A nanobody against a Streptomyces CYTH domain

The surface the starting nanobody covered was mostly beta strand, with aromatic and aliphatic side chains lying among charged ones and a few loop residues at the margin. It belongs to a CYTH domain-containing protein from an unclassified Streptomyces. All structures and binding effects described here were predicted by computation, and none was measured.

Target sequence: MEIERKFLLAAPPDPGHPVLSAARRVQLEQIYLSVGPAGEERIRHWRCGDTERFFHTLLTPLRPGVRTIDEREIGPEAYARLRRRGDPGRQPVVKERWLFDWRGRLFELDIIREPASRACRILEVQLDKERQQVSLPEFLLIDREVTGHPAFSNADIARG

Starting nanobody: QVQLVESGGGSVQAGGSLRLSCAASGSTSSLKAMAWFRQAPGKGREGVAVIGSSTKYADAVKGRFTISQDNAKNTLYLQMNSLKPEDTAMYYCAATFRSQLRNLLTPDFLYLYWGQGTQVTVSS

Structure prediction before any mutation:
């Protein structure tokens, strides 16, 4: 079970801030194979420097910000085959993910570039329990929390 | 901030044993998983074993290596038995705050904290 909260940024982050300059930056492509009331099936391509990894994921939503995840690593050939089965109503979501530690928590800042009509910046934090209090990095300008908001799911962003 | 320091590496003959240690210091109470990675000359860095919500091993080391930790001492261990020349590598300790590592094949770039490494050399 994954418990997370999501926050929409109001402005671009300052890449020169010491915490962000030390962040691990990863390129991501996400492609949705099916999306329905029972859940989502997607594939992902992660790239960091010369390292690439490919994953196949089944997501089952339980409630806002809470889901079960069944994820396995796949090879590049399997990724290419599954990519051809992408949901025709959706486009690849292309983003850069910045991973950083702040006050003992992993934050994931997603800079979504594609689809261009849905480009935005979403800060994610994973929690141990649903009612855990979270301090947000003061150096990021937050517009609002979007946890569980349908329009800010990656599956909906993929619609363009 | 977390600092990781490995020790216990060295040279052994094939069939021998070594025990690696990784001392963790700093903000360790927030760590969710710790792992051992290794890198042989001319090869990419590969996952060896992870301990978090569950324990997982690379196929090449199953039955020979045991990962464990002593939370009172903030120390991670790797007991390596029946060592083979193919186990020769630099071994790294790594740690993450990610709460839901579900398999060993989590990419090394998702671990934010790393030690400097300790060399293990297994001769024929």
């Amino acid at each position: 079970m994954e418990i997370e909260r999501k926050f929409l940024l109001a402005a671009p982050p300052d890449p020169g801030h010491p915490v962000l300059s030390a962040a691990r930056r990863v390129q991501l492509e996400q492609i949705y194979l099916s999306v329905g009331p029972a859940g989502e099936e997607r594939i992902r391509h992660w790239r960091c420097g010369d390292t690439e990894r490919f994953f196949h994921t089944l997501l089952t939503p339980l409630r806002p910000g809470v889901r079960t995840i069944d994820e396995r690593e796949i090879g590049p050939e399997a990724y290419a085959r599954l990519r051809r089965r992408g949901d025709p109503g959706r486009q690849p979501v292309v983003k850069e993910r910045w991973l950083f530690d702040w006050r003992g928590r992993l934050f994931e800042l997603d800079i979504i570039r594609e689809p261009a009509s849905r480009a935005c910046r979403i800060l994610e934090v994973q929690l141990d329990k649903e009612r855990q209090q979270v301090s947000l990095p003061e150096f990021l300008l937050i517009d609002r929390e979007v946890t569980g908001h349908p329009a800010f799911s990656n599956a909906d962003i993929a619609r363009g | 901030q977390v600092q990781l320091v490995e020790s216990g590496g060295g040279s052994v003959q094939a069939g021998g044993s070594l025990r690696l240690s990784c001392a963790a210091s700093g903000s360790t109470s927030s760590l969710k998983a710790m792992a051992w990675f290794r890198q042989a000359p001319g090869k990419g860095r590969e996952g060896v074993a992870v301990i978090g919500s569950s324990t997982k091993y690379a196929d090449a080391v199953k039955g020979r290596f045991t990962i464990s930790q002593d939370n009172a001492k903030n120390t991670l261990y790797l007991q390596m038995n029946s060592l083979k020349p193919e186990d020769t590598a630099m071994y790294y300790c790594a740690a993450t705050f990610r709460s839901q590592l579900r398999n060993l094949l989590t990419p090394d770039f998702l671990y934010l904290y790393w030690g400097q490494g300790t060399q293990v050399t297994v001769s024929s």

Numbering runs sequentially along each chain, without an antibody scheme. CDR3 made most of the starting contacts and held every substituted position except S30 and K32, which sat in CDR1. Each mutant was built on the best design so far and compared with it.

R98S+P107H+F109W outperformed the starting design in silico by a wide margin. Serine at 98 gave up a salt bridge to target E108 but also removed a positive charge from beside target R97. H107 kept the proline's contact with target F55 and added a hydrogen bond to target E71. W109 retained the backbone hydrogen bond to target R24 and lay against target V26, W46, R53, F55 and L99, a patch well suited to a broad ring. Binder D108 also gained a salt bridge to target R53, and binder S99 a hydrogen bond to target D128. The credit could not be divided, and all three substitutions were carried forward.

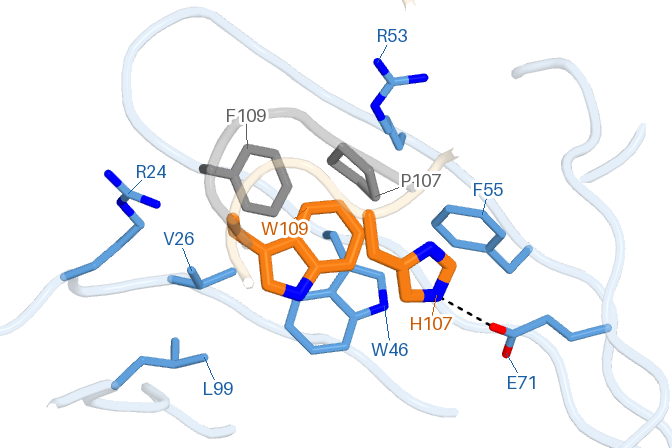
F109W and P107H near target W46, R53, F55 and E71, with old side chains gray, new ones orange and target residues blue. Dashes in these pictures mark polar contacts in a single prediction; the text follows the consensus of the predictions, so the two can differ.

With F97L+T106N, the modelled interface improved. Leucine covered the same target residues as phenylalanine, D101, G104, R105 and L106, so that site evidently did not need a ring. Binder N106 kept the backbone hydrogen bond to target R53 and also reached target F55, which may have helped. This became the best design so far.

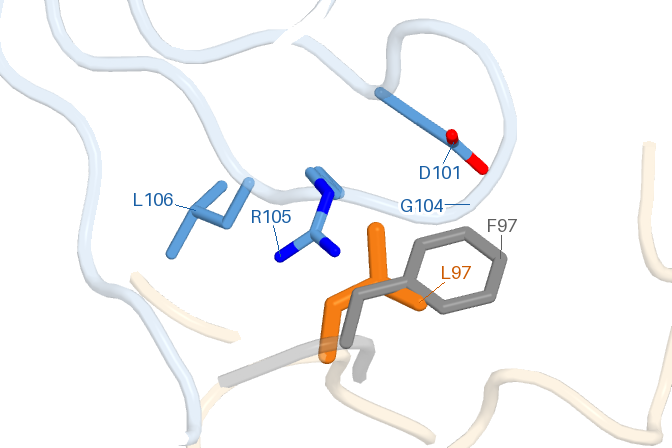
F97L beside target D101, G104, R105 and L106.

N106H+L112I underperformed in silico. The histidine added a hydrogen bond to target E73, but isoleucine at 112 lost target L99 and F100, keeping only D101 and L106. Binder W109 also lost its backbone bond to target R24, which now had binder R45 nearby. Branching close to the backbone may have fitted the 112 site less well, and the mutant was dropped.

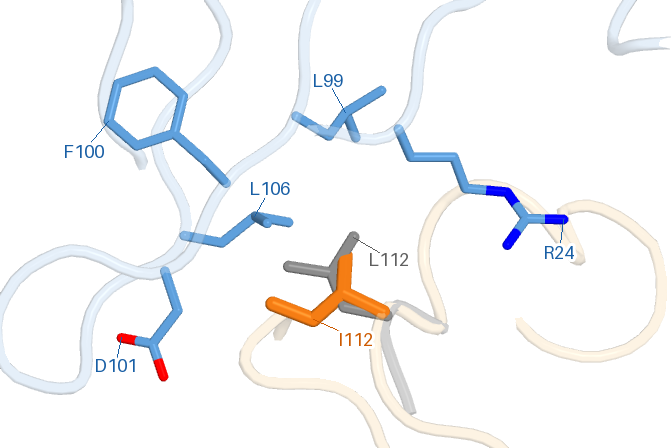
L112I with target L99, F100, D101 and L106.

The calculation strongly disfavored S98L+N106S+D108T. Leucine at 98 packed against target L106 and Q126, and binder N103 gained a hydrogen bond to target E71. However, serine at 106 no longer reached target F55, and threonine at 108 gave up the salt bridge to target R53. Those losses, with little packing nearby to replace them, probably outweighed the gains.

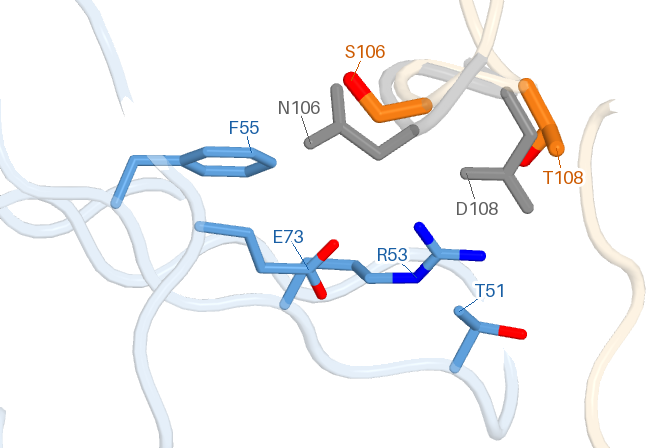
N106S and D108T near target R53, F55 and E73.

S30N+L112D+Y113R fared far worse in silico, and the nanobody could no longer be placed reliably. Previously, binder S30 had rested on target G104, L112 had filled the site around target L99, F100 and L106, and Y113 had hydrogen-bonded to target D101. A carboxylate in a greasy site beside an aspartate was a likely culprit, though no new contacts were available to check this.

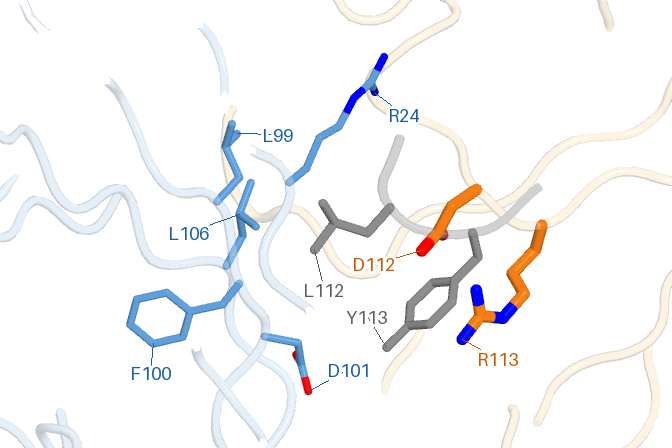
L112D and Y113R with target L99, F100, D101 and L106.

L97Y+Y111E was heavily disfavored by the calculation and yielded no trustworthy complex. Tyrosine put a polar ring where leucine had fitted against target D101, G104, R105 and L106. Binder Y111 had bonded to target R24 through the backbone, which glutamate could in principle also do, so the old contacts did not reveal the cause.

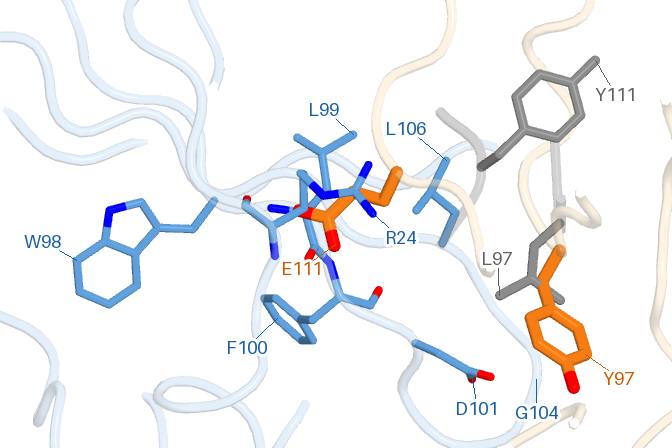
L97Y and Y111E, laid onto the earlier design's pose, near target R24, D101, G104 and L106.

Y111F+Y113N left the modelled interface about as good as before. F111 preserved the backbone bond to target R24, suggesting that the hydroxyl was dispensable. N113 lost the packing and hydrogen bond with target D101. Elsewhere, binder Q100 gained a hydrogen bond to target E108, while binder R102 came close to target R42 and R44. The changes may have cancelled out, and neither substitution was kept.

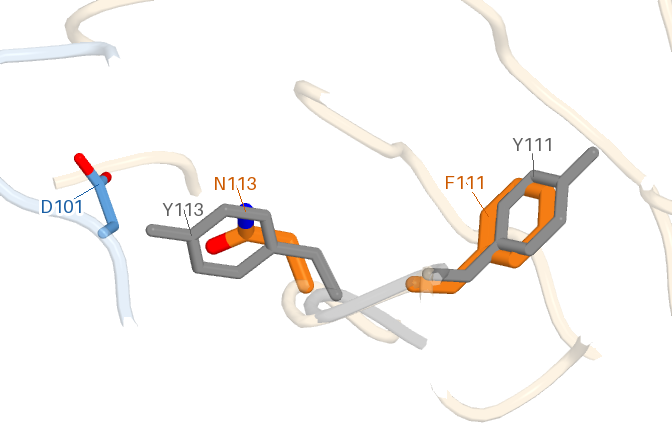
Y111F and Y113N with target D101.

For L97F+L112A, the modelled interface deteriorated sharply, leaving no dependable binding mode. Phenylalanine at 97 had been accommodated in earlier designs, so suspicion fell mainly on the alanine, which was probably too short to replace leucine against target L99, F100, D101 and L106.

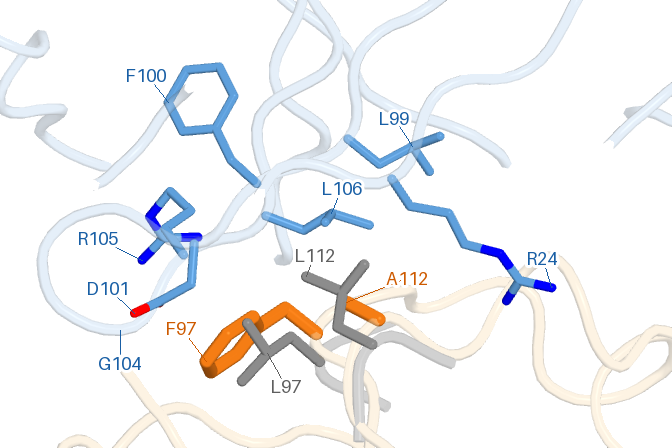
L97F and L112A among target L99, F100, D101, G104 and L106.

S30T+R102T+Y113D underperformed badly in silico. T30 still touched target G104, but T102 lost the arginine's faint contact with target I69, D113 made no lasting contact, and binder W109 slipped off target R53. Since asparagine at 113 had been tolerated in another combination, repulsion from target D101 was a more plausible problem than the missing tyrosine alone.

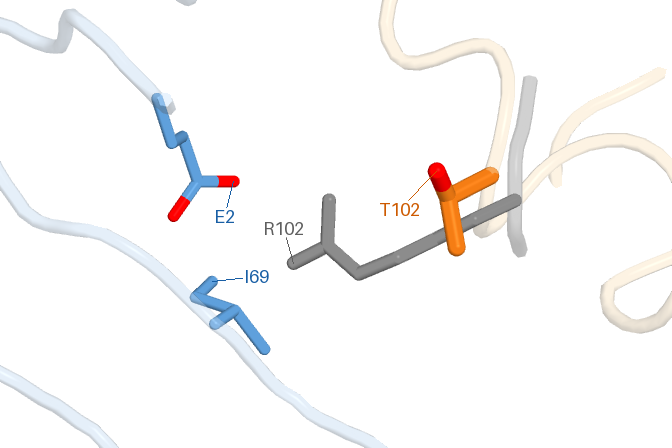
R102T near target E2 and I69.

H107R+L112Y was strongly disfavored by the calculation. R107 formed a salt bridge with target E71 but surrendered the histidine's packing on target F55. Binder N106 also left F55, and both it and framework residue R45 lost backbone bonds to target R53. Y112 touched the same residues as leucine. The new ion pair apparently could not compensate for the disruption around it.

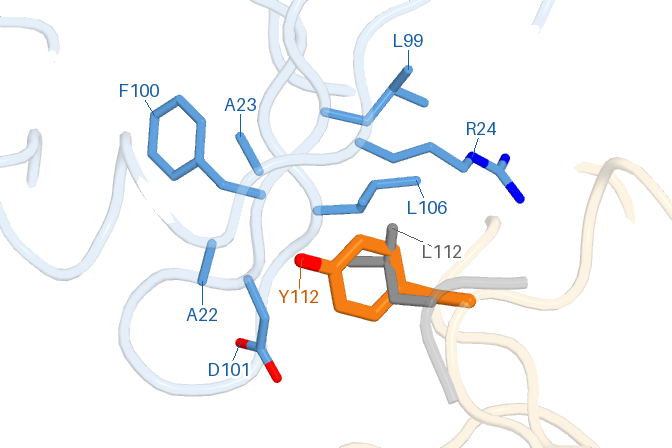
L112Y with target R24, L99, F100, D101 and L106.

L97F+L112F+Y113W fell far behind in silico, with no reliable placement on the target. All three binder positions had converged on target D101, and enlarging them together may have crowded that spot.

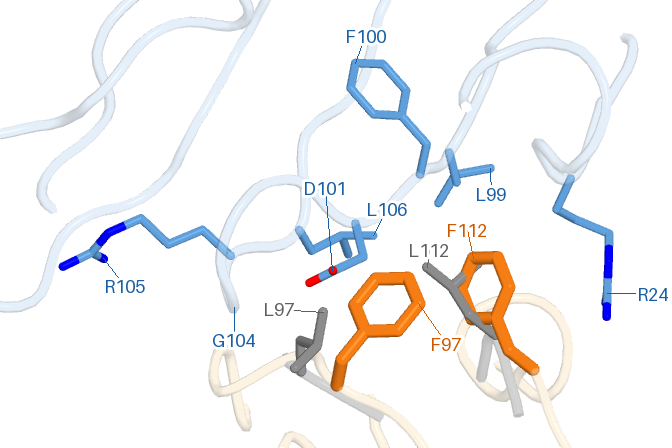
L97F and L112F around target F100, D101, G104 and L106.

The modelled interface deteriorated greatly with H107N+W109E. N107 only grazed target R53, F55 and E71. E109 hydrogen-bonded to target W46 and still touched it, but abandoned target V26, R53 and F55, and the backbone bond to target R24 passed to binder D108. Binder N106 lost target F55 as well. Despite its arginines, this patch seemed to need rings more than a complementary charge.

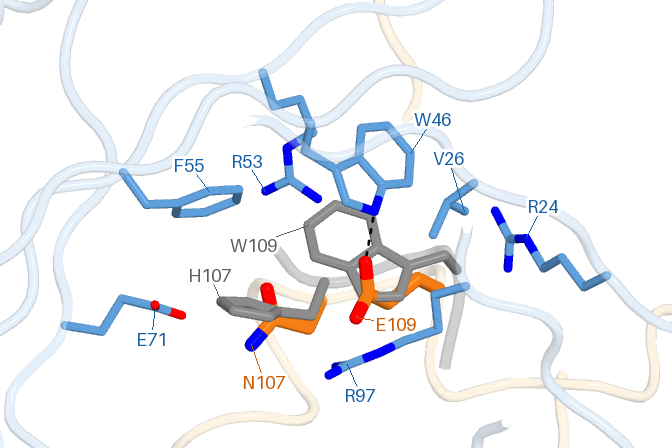
W109E and H107N near target R24, V26, W46, R53 and F55.

L110V+L112F performed much worse in silico. Position 110 was marginal to the interface with either side chain, and F112 reached the same target residues as leucine, although binder Y113 stopped packing on target D101. The larger ring may have displaced its neighbor, but the contacts hardly explained so large a drop.

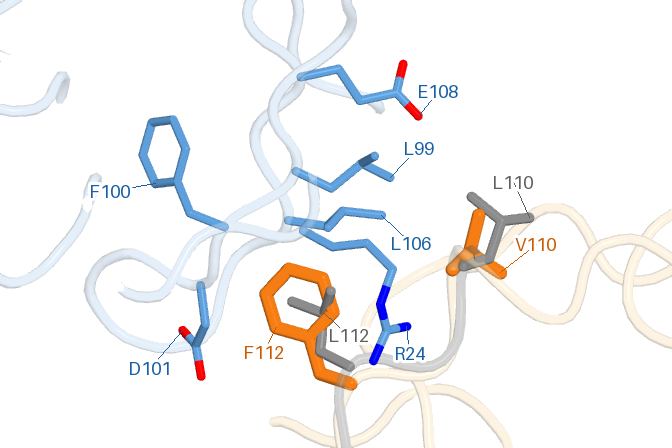
L112F and L110V with target L99, F100, D101 and L106.

R102Y+D108P was favored by the calculation. Where arginine had only brushed target I69, Y102 packed against both I69 and E71. P108 made only light contact with target R24 and R53, sacrificing the salt bridge, and binder N106 lost its backbone bond to R53, but binder H107 now reached target W46. Better packing, perhaps with a loop stiffened by proline, appeared to outweigh the polar losses. The pair was carried forward.

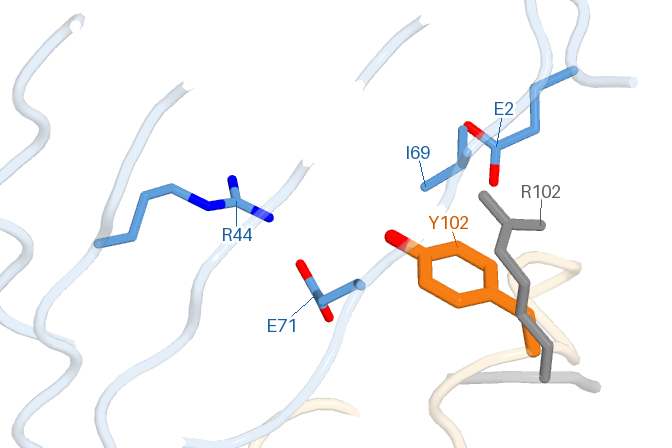
R102Y near target R44, I69 and E71.

K32R+Y113L underperformed the updated design in silico. Arginine reproduced the lysine's salt bridge to target D128, whereas leucine lost the tyrosine's packing and hydrogen bond with target D101. That loss was the visible difference, and here no new contact offset it.

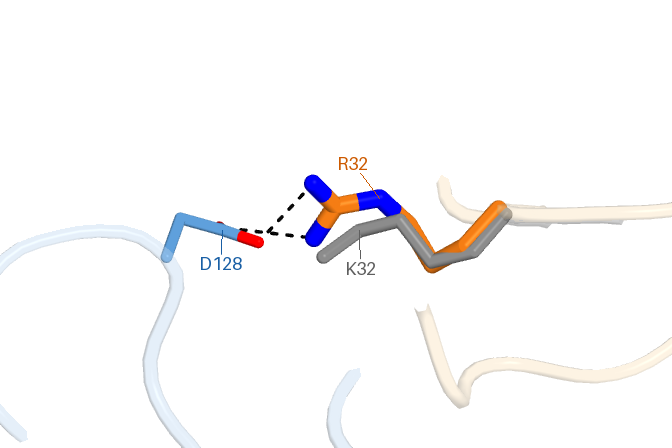
K32R beside target D128.

With W109Y+Y113Q, the modelled interface deteriorated. Y109 kept the backbone bond to target R24 and packed on target V26, W46 and L99, but no longer covered C48, R53 or F55. Q113 lost target D101, binder L112 lost target L99 and D101, and binder H107 left target W46. Closer packing by binder P108 and a restored backbone bond from binder N106 to target R53 apparently did not make up for this.

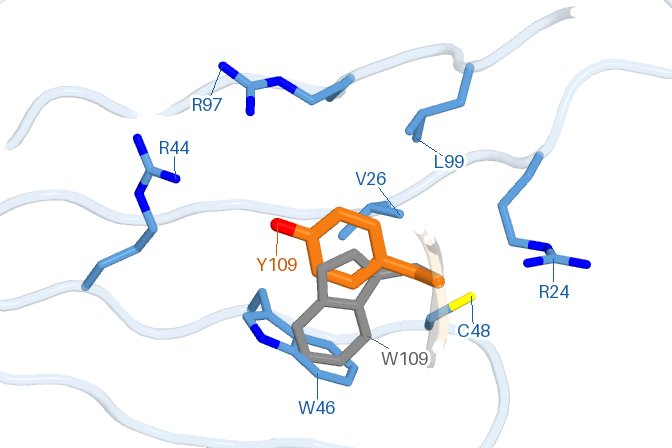
W109Y among target R24, V26, W46, C48 and L99.

The best design overall was therefore the one carrying F97L+R98S+R102Y+T106N+P107H+D108P+F109W. It far outperformed the starting nanobody in silico, and its interface was predicted with confidence.

Final nanobody: QVQLVESGGGSVQAGGSLRLSCAASGSTSSLKAMAWFRQAPGKGREGVAVIGSSTKYADAVKGRFTISQDNAKNTLYLQMNSLKPEDTAMYYCAATLSSQLYNLLNHPWLYLYWGQGTQVTVSS

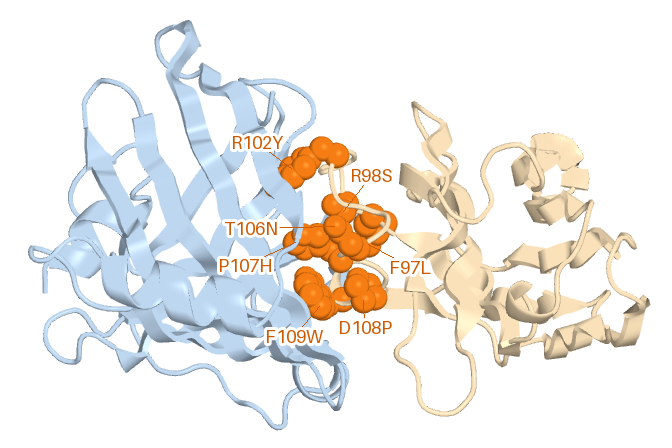
The final complex, with the target pale blue, the binder pale orange and side chains that differ from the start as orange spheres.

Because substitutions always came in groups, the preferences at single positions remain inferences. The predictions favored a broad aromatic surface over the patch around target V26, W46, R53 and F55, with tryptophan at binder 109 and histidine at 107, supported by asparagine at 106. They also favored tyrosine at 102 against target I69 and E71, together with proline at 108, and a small neutral residue at 98. Around target D101 and L106 they favored leucines at 97 and 112; every mutant that replaced L112 did worse, whether the replacement was smaller, beta-branched, charged or aromatic. Tyrosine at 113 was the safest partner for target D101, though one mutant did without it at no net cost. The interface also retained a positive charge at 32 for target D128 and backbone bonds from 109 and 111 to target R24. The predictions argued against acids at 109, 112 or 113, against crowding large rings around target D101, and against trading established packing for an extra hydrogen bond or salt bridge.